# A nanobody at the C-terminal loop of a pyrophosphokinase

An aspartate stands out in the C-terminal loop of our target, 2-amino-4-hydroxy-6-hydroxymethyldihydropteridine pyrophosphokinase from Prevotella. It places a negative charge just before the hydrophobic tail of the chain. That loop and the nearby strands form the site facing our binder, a nanobody.

Target sequence: MKVIITLGSNYNQEENIRKAKERLKELFPNICFSEQKWTEPIGIVSDRFLNCIATFETSYPQAIIERYFKQIETELGDSHENHKNGLVRIDIDLIKYGNKTIRDIIWL

Starting nanobody: QLQLVESGGGLVQAGGSMRLSCAASRNIADDVLGWHRQAPGKQRELVAKINGEIIRYADSVKGRFTISRDNTKNTVYLQMNSLKVEDTAVYYCAAWQIEEAIAYWGQGTQVTVSS

Co-folded model of the target and the binder:
């Protein structure tokens, strides 16, 4: 299954993206990352977002992948309290799983 | 490389309808496709966007405009109904190659809505 995800951060952005990339490489050794792109926040009042796209192949089911993403987000200190304050240390969102589109990429 | 060519623009009376087409030079089934517009003196704004089966519209056009695509013809459409003078703009077709986050733009087509 070919998988496409986004990474996004509006707080300590370069460091948190770097940490997320390292954890994702451990789980998905064939993962490739796009160039990073700065964007203005959409739907929240915050600092700018640093974003990138990542693509990998896996035999894991969608639910397992999403659980791994949640685990990485939690390990890097993301929480609902941070979101209340407009802080996104790291978001890892599933965009495509095989031929199925799961989410839109709002910053494209 | 991807080339996008818009067609179907022109002059239309308020309340009328118009359909824009955008022909792509390659298969676009995996791309995010959209229509943007730019009115005189304003910044370019999203009108409609299609990503797989997920469709988004600007609030100002919901219920009046419909985006669709025909992947066998590598074409994306914008059906515009109940047109208003405020819809007057240059309309641009756009495609994003998701994996590389690369955007491609057409040349634009003028839509003029007269009262």
């Amino acid at each position: 299954m070919k998988v496409i995800i986004t990474l996004g951060s509006n707080y300590n952005q370069e460091e948190n993206i770097r940490k997320a990339k390292e954890r994702l490489k451990e789980l998905f050794p064939n993962i490739c990352f796009s160039e990073q792109k700065w964007t203005e926040p959409i739907g929240i009042v915050s600092d700018r977002f640093l974003n990138c796209i990542a693509t990998f192949e896996t035999s894991y089911p969608q639910a397992i992948i999403e659980r791994y993403f949640k685990q990485i987000e939690t390990e890097l200190g993301d929480s609902h309290e941070n979101h209340k304050n407009g802080l996104v240390r790291i978001d890892i969102d599933l965009i495509k799983y095989g031929n199925k589109t799961i989410r839109d990429i709002i910053w494209l | 490389q991807l080339q996008l060519v818009e067609s179907g623009g022109g002059l239309v009376q308020a309340g009328g309808s118009m359909r824009l087409s955008c022909a792509a030079s390659r298969n676009i089934a995996d791309d995010v496709l959209g229509w943007h517009r730019q009115a005189p003196g304003k910044q370019r704004e999203l009108v409609a966007k299609i990503n797989g089966e997920i469709i988004r519209y600007a609030d100002s056009v919901k219920g009046r405009f419909t985006i669709s695509r025909d992947n066998t013809k590598n074409t994306v459409y914008l059906q515009m109904n109940s047109l208003k003078v405020e819809d007057t703009a240059v309309y641009y077709c756009a495609a994003w190659q998701i994996e590389e986050a690369i955007a491609y733009w057409g040349q634009g087509t003028q839509v003029t809505v007269s009262s």

Residues are numbered sequentially along each chain, with no antibody scheme, which makes that target aspartate Asp104. Every structure and outcome here comes from computational prediction of the interface, and none has been measured. Each candidate is made from the running best and compared with it.

## The aspartate and the neighbouring strands

What happens if we combine N51W in the binder's CDR2 loop with W96F and A101S in CDR3? Predicted binding stays about the same, and the starting design remains the running best. Originally, binder Asn51 hydrogen-bonds to target Asp104, binder Trp96 rests on target Leu108, and binder Ala101 grazes target Ile53. The candidate cannot be placed reliably, so we cannot say what replaces those contacts.

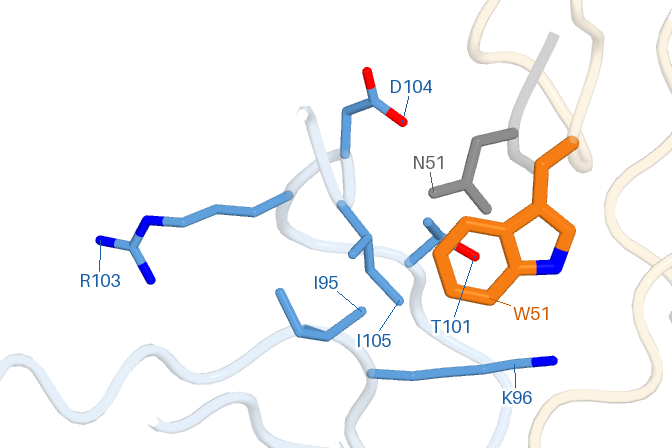
N51W, with the old side chain gray, the new one orange and target residues, including Ile95, Thr101 and Asp104, blue. In every panel, a dashed line is a polar contact in that particular model; the description keeps to bonds found in a majority of the models.

And if we make only N51W and W96F? Again, predicted binding is essentially unchanged, and neither edit is kept. The binder gives up the amide that meets target Asp104 and shrinks the ring beside target Leu108, but its position is too uncertain to show whether these effects offset each other.

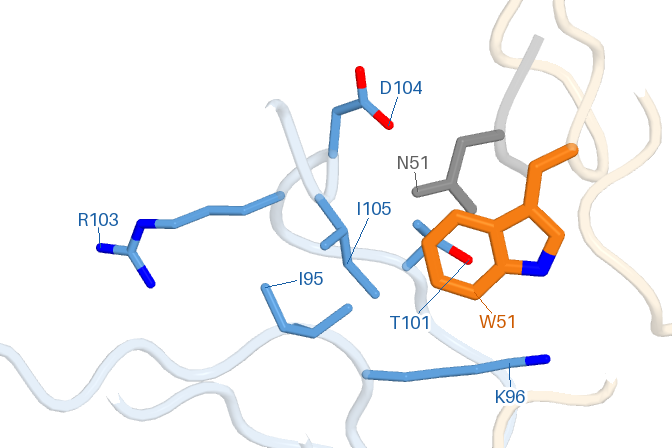
N51W near target Ile95, Thr101, Asp104 and Ile105.

How does G52F in CDR2 fare alongside E99D in CDR3? This candidate is predicted to bind more weakly and is dropped. Binder Gly52 only brushes target Thr101, while binder Glu99 forms a salt bridge with target Lys2. A ring might crowd the first site, or a shorter acid fall short at the second, but no dependable pose settles the matter.

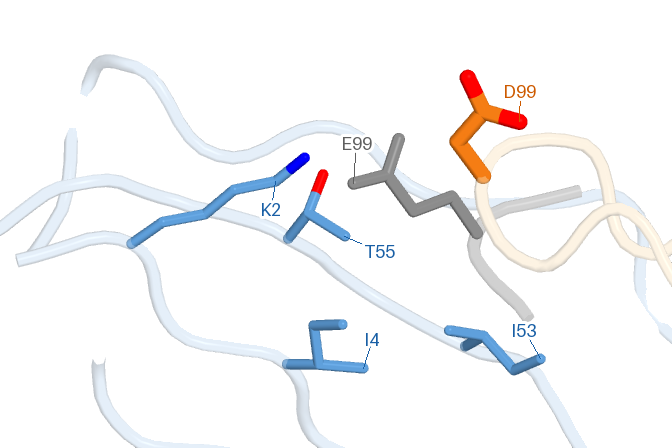
E99D beside target Lys2, Ile4 and Ile53.

What about K49I, at the start of CDR2, with W96Y in CDR3? Weaker binding is predicted, so we keep neither. Binder Lys49 lies against target Asp104, pairs with its charge, and hydrogen-bonds to the backbone of target Ile105 and Leu108. Isoleucine cannot supply those polar bonds. That is a plausible cause, although the new placement is uncertain and W96Y may contribute.

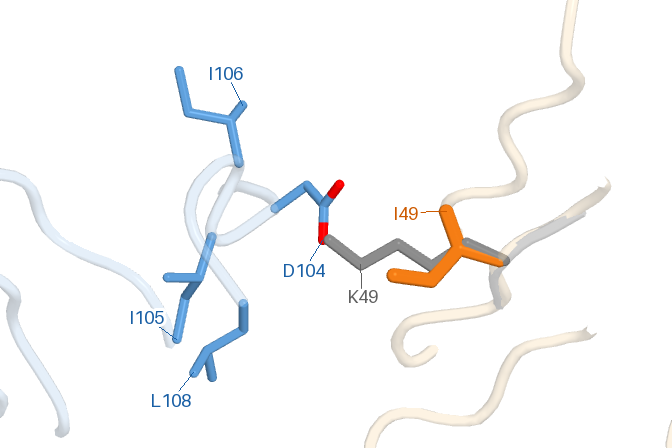
K49I laid onto the earlier design's pose, with target Asp104, Ile105, Ile106 and Leu108.

What does the single CDR2 edit R56G do? The nanobody is predicted to bind more weakly, and the arginine stays. Binder Arg56 makes another salt bridge to target Asp104, and glycine has no side chain to replace it. The lost charge pair is the likely cost, though the candidate has no trustworthy pose.

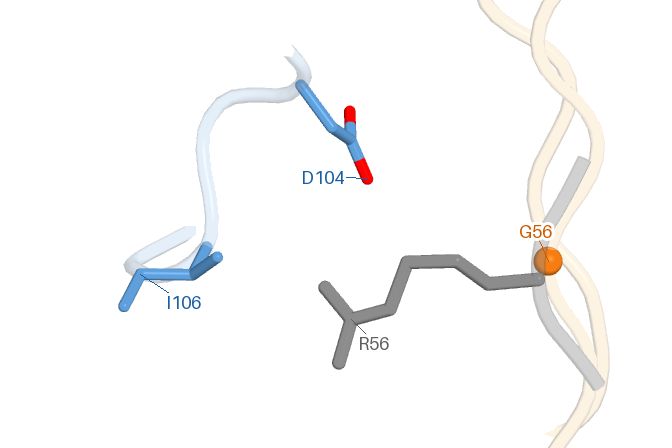
R56G next to target Asp104 and Ile106.

What would you expect from I98Y in CDR3? It weakens predicted binding and is set aside. Binder Ile98 sits against Ile4 on a target strand, a meeting of two branched hydrocarbons. Tyrosine may be too long or too polar for that spot, but where it would lie is unresolved.

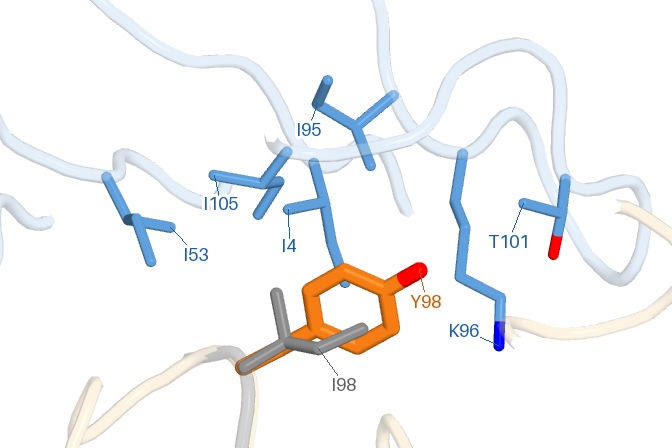
I98Y among target Ile4, Ile53, Ile95 and Ile105.

## Around the target's Ile53 and Leu108

How do the CDR3 edits W96F and A101S behave as a pair? The candidate is predicted to bind more tightly and becomes the running best. Where binder Trp96 met target Leu108, the smaller Phe96 meets both Leu108 and Ile53, suggesting a better fit to this hydrophobic patch. Binder Ser101 only skims target Ser34 and Ile53, yet we cannot divide the credit. The first candidate differed only by N51W, which apparently cancels the benefit.

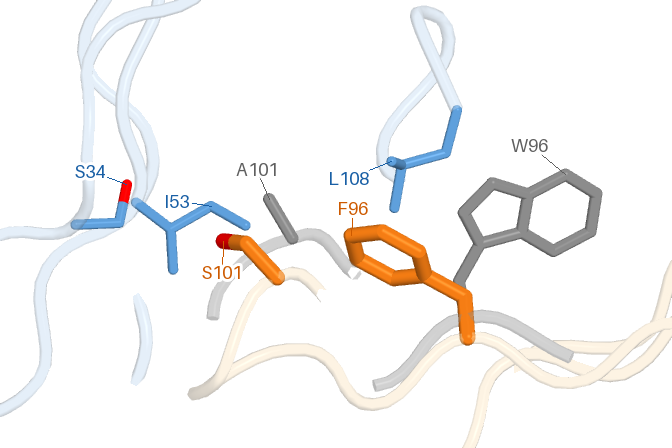
W96F and A101S with target Ser34, Ile53 and Leu108.

What follows from I54V in CDR2 plus E99D and S101K in CDR3? Predicted binding is far weaker, and all three are discarded. In the running best, binder Ile54 leans on target Thr101 and Arg103, and binder Glu99 pairs with target Lys2. Both side chains are shortened, while a lightly engaged serine becomes a long, positive lysine. Without a reliable pose, any of these could be responsible.

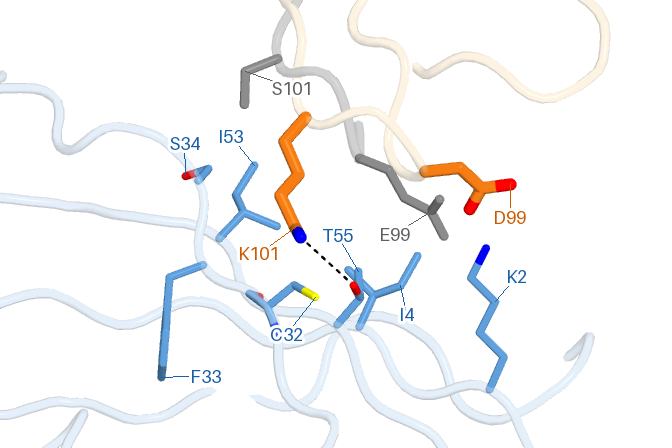
S101K and E99D near target Lys2, Ser34 and Ile53.

Where do N51H in CDR2 and I98T in CDR3 take us? To a candidate predicted to bind far more weakly, which we leave behind. Binder Asn51 bonds to target Asp104, and binder Ile98 now nestles among target Ile4, Ile53 and Ile105. A small, polar threonine probably suits that cluster poorly, but histidine may matter too, and the new contacts cannot be assigned.

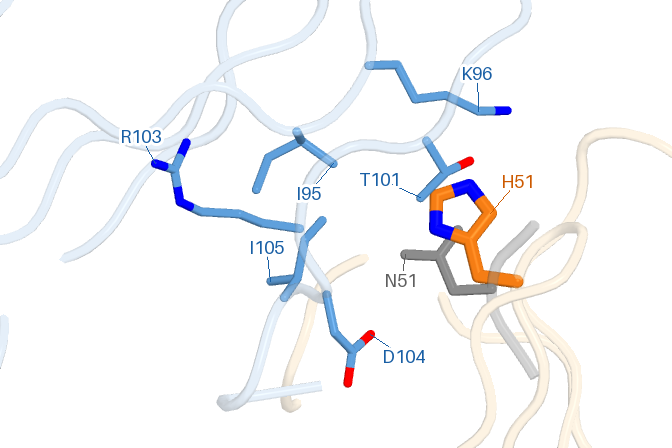
N51H laid onto the earlier design's pose, near target Ile95, Thr101 and Asp104.

What does A103W, late in CDR3, do alone? The nanobody is predicted to bind far more tightly, and the edit is carried forward. Binder Ala103 has no lasting contact, whereas Trp103 reaches target Leu108. Its broad ring probably shields more of that terminal leucine from water. Binder Glu99 also settles against target Lys2.

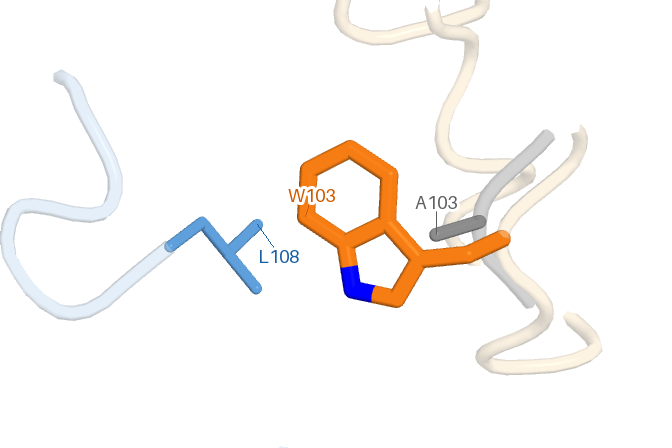
A103W beside target Leu108.

## CDR2 and the surface around the target's Thr101

How does the binder respond to E53D in CDR2? Predicted binding hardly moves, so the running best stands. Neither glutamate nor aspartate here holds a steady contact with the target, and shortening the side chain while preserving its charge presumably changes little.

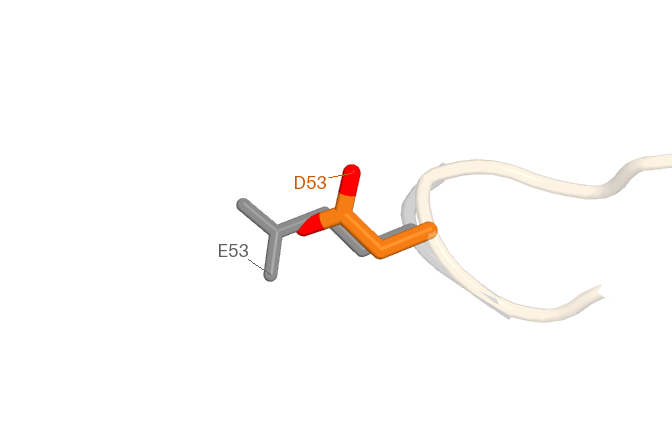
E53D, with no target residue close enough to draw.

What if N51Y in CDR2 accompanies Q97E in CDR3? Tighter binding is predicted, and both edits join the running best. Binder position 51 trades its hydrogen bond to target Asp104 for packing against target Ile95 and Thr101, surfaces that a flat ring can cover. Binder position 97 makes no stable contact before or after. Tyrosine is therefore the likelier contributor, though it is not tested alone.

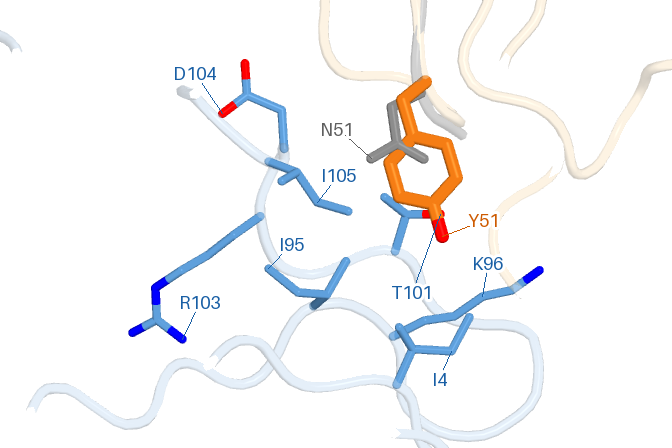
N51Y among target Ile95, Thr101 and Asp104.

What comes of Y51N in CDR2 with S101A and W103T in CDR3? This candidate is predicted to bind far more weakly and is rejected. Binder Asn51 merely brushes the target where tyrosine packed, and binder Thr103 loses the tryptophan's hold on target Leu108. The salt bridge from binder Asp30 to target Lys96 disappears, as does binder Phe96's contact with target Ile53. A new backbone hydrogen bond between binder Ala101 and target Lys37, and packing of binder Val32 on target Leu108, apparently cannot compensate.

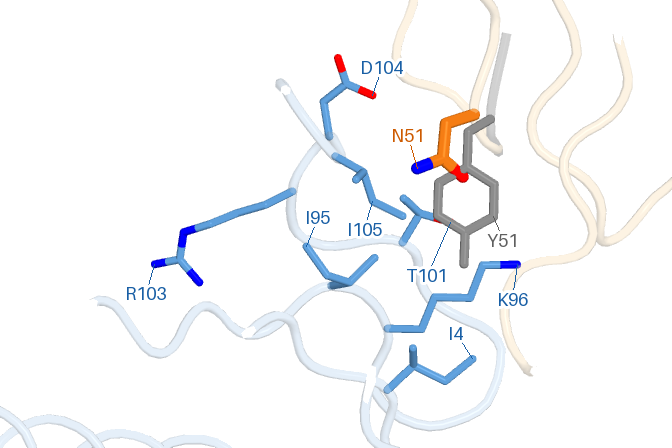
Y51N facing target Ile95, Lys96, Thr101 and Asp104.

How about Y51K and G52D in CDR2, together with I102L in CDR3? Predicted binding falls sharply, and none is kept. Binder Gly52 hardly meets target Thr101, and binder Ile102 has no steady partner, so the obvious loss is the tyrosine ring against target Ile95 and Thr101. That explanation remains tentative because the candidate cannot be positioned with confidence.

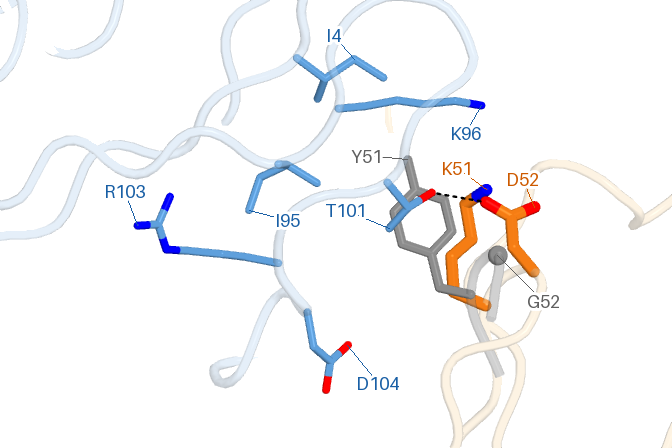
Y51K and G52D near target Ile95, Lys96, Thr101 and Arg103.

What happens when G52D is paired with its CDR2 neighbour I54T? The pair is predicted to bind far more weakly, leaving the running best in place. Binder Asp52 gains packing and a hydrogen bond with target Thr101. Meanwhile, binder position 54 leaves target Thr101 and Arg103 and touches Asp104 instead. Losing isoleucine's larger hydrophobic surface may outweigh the new bond.

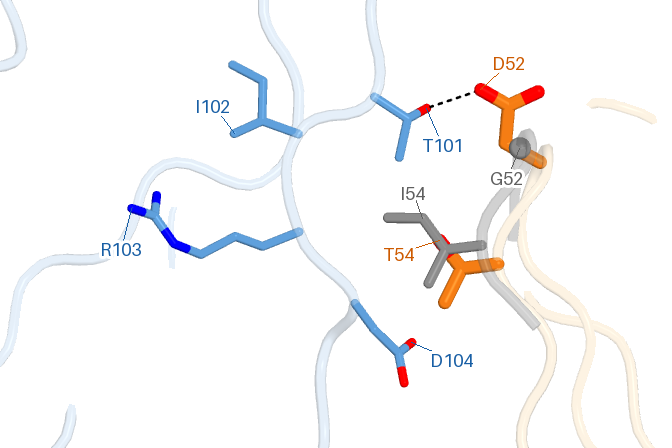
I54T and G52D with target Thr101, Arg103 and Asp104.

And when G52D comes with L33A in CDR1 and I55K in CDR2? This combination is predicted to bind more tightly and becomes the running best. Binder Asp52 again packs against and hydrogen-bonds to target Thr101, while the other two positions have no steady target contact in either form. Binder Lys49 exchanges its salt bridge to target Asp104 for a bond to the backbone of target Ile106. Binder Tyr51 and Arg56 gain packing on Asp104, and binder Ile54 loses it on Thr101. Asp52 offers the most direct explanation, but its companions may help by reshaping the loops.

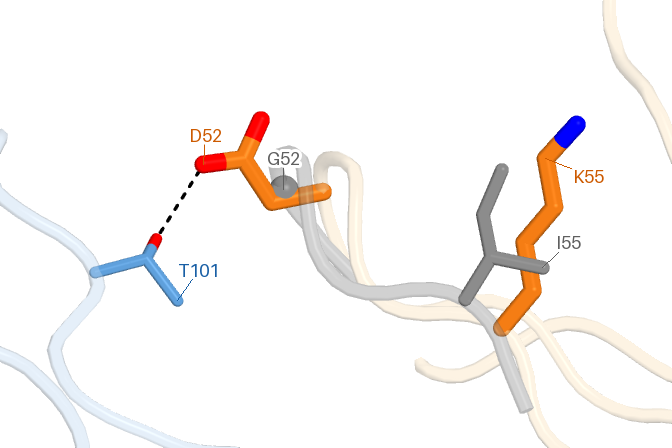
G52D and I55K with target Thr101.

What do the CDR2 edits Y51F and D52G do together? They weaken predicted binding and are not adopted. Binder Phe51 still covers target Ile95 and Thr101 but, lacking the hydroxyl, no longer reaches Asp104. Binder Gly52 gives up the hydrogen bond to target Thr101, although binder Ile54 regains contact there. Binder Lys49 recovers its salt bridge and loses its bond to target Ile106. Either edit could account for the decline.

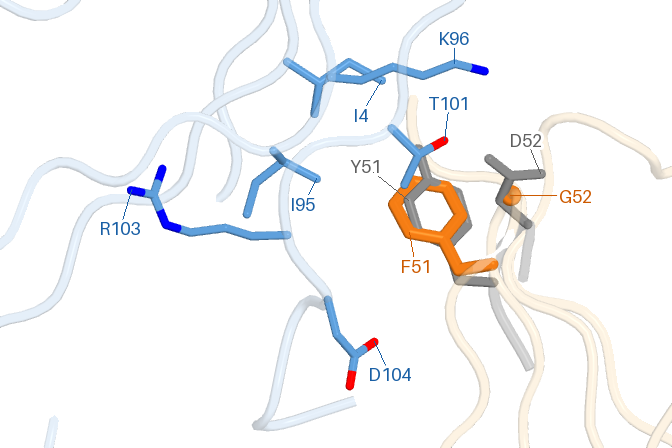
Y51F and D52G near target Ile95, Thr101 and Asp104.

What would you predict for Y51W and K55I in CDR2 with I102A in CDR3? Computed binding is far weaker, so the running best holds. Binder Trp51 keeps target Ile95 and Thr101 but trades Asp104 for Ile105, and the other edited positions remain without steady partners. Binder Arg56 shifts its packing from target Asp104 to Ile106 and bonds to that residue's backbone, while binder Lys49 swaps its Ile106 bond for the Asp104 salt bridge. Binder Asp30 loses its pairing with target Lys96. The bulkier ring may be displacing the interface, though it is not the only change.

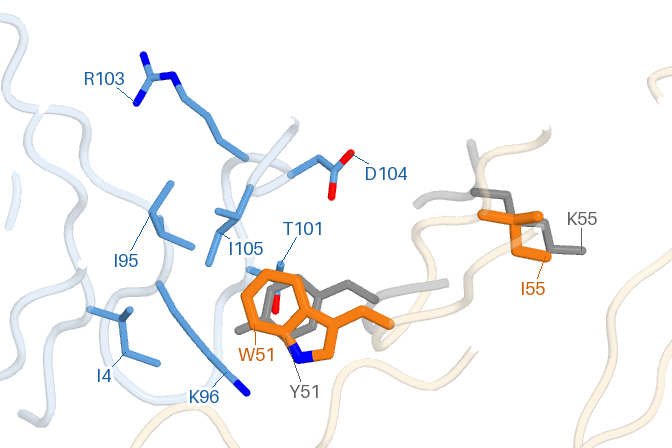
Y51W and K55I with target Ile95, Thr101, Asp104 and Ile105.

## The whole interface

The best design overall carries L33A, N51Y, G52D, I55K, W96F, Q97E, A101S and A103W. It is predicted to bind far more tightly than the starting nanobody, with a confidently modelled interface.

Final nanobody: QLQLVESGGGLVQAGGSMRLSCAASRNIADDVAGWHRQAPGKQRELVAKIYDEIKRYADSVKGRFTISRDNTKNTVYLQMNSLKVEDTAVYYCAAFEIEESIWYWGQGTQVTVSS

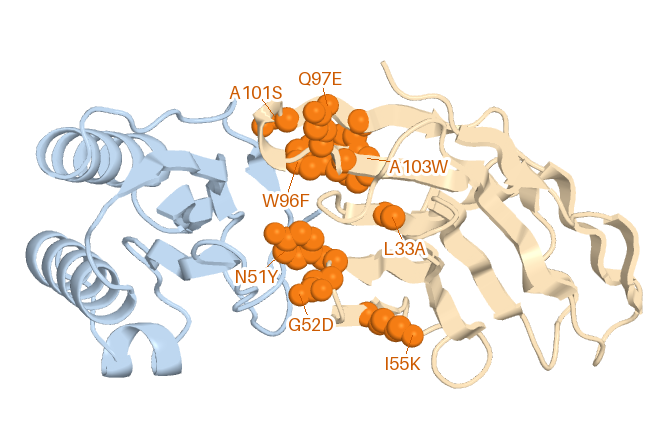
The whole final complex, with the target pale blue, the binder pale orange and side chains that differ from the start as orange spheres.

So what does this target want from a binder? In CDR3, the predictions favor hydrophobic coverage: Trp103 on target Leu108, the clearest gain from a single edit, Phe96 across target Ile53 and Leu108, and a branched Ile98 on target Ile4 and Ile53.

In CDR2, they favor a mixed surface. Binder Tyr51 covers target Ile95, Thr101 and Asp104, binder Asp52 bonds to target Thr101, and binder Ile54 rests against target Arg103 and Asp104. Long, positive side chains suit the target's tail, with binder Lys49 bonding to its backbone and binder Arg56 pairing with Asp104. The binder's acidic Asp30 and Glu99 meet target Lys96 and Lys2, respectively.

The predictions argue against glycine at binder position 56 and tyrosine at 98. Less certainly, since these edits came in groups, they discourage removing the binder's Lys49, shortening its Ile54 or Glu99, making position 98 polar, or replacing Tyr51, even with another aromatic residue.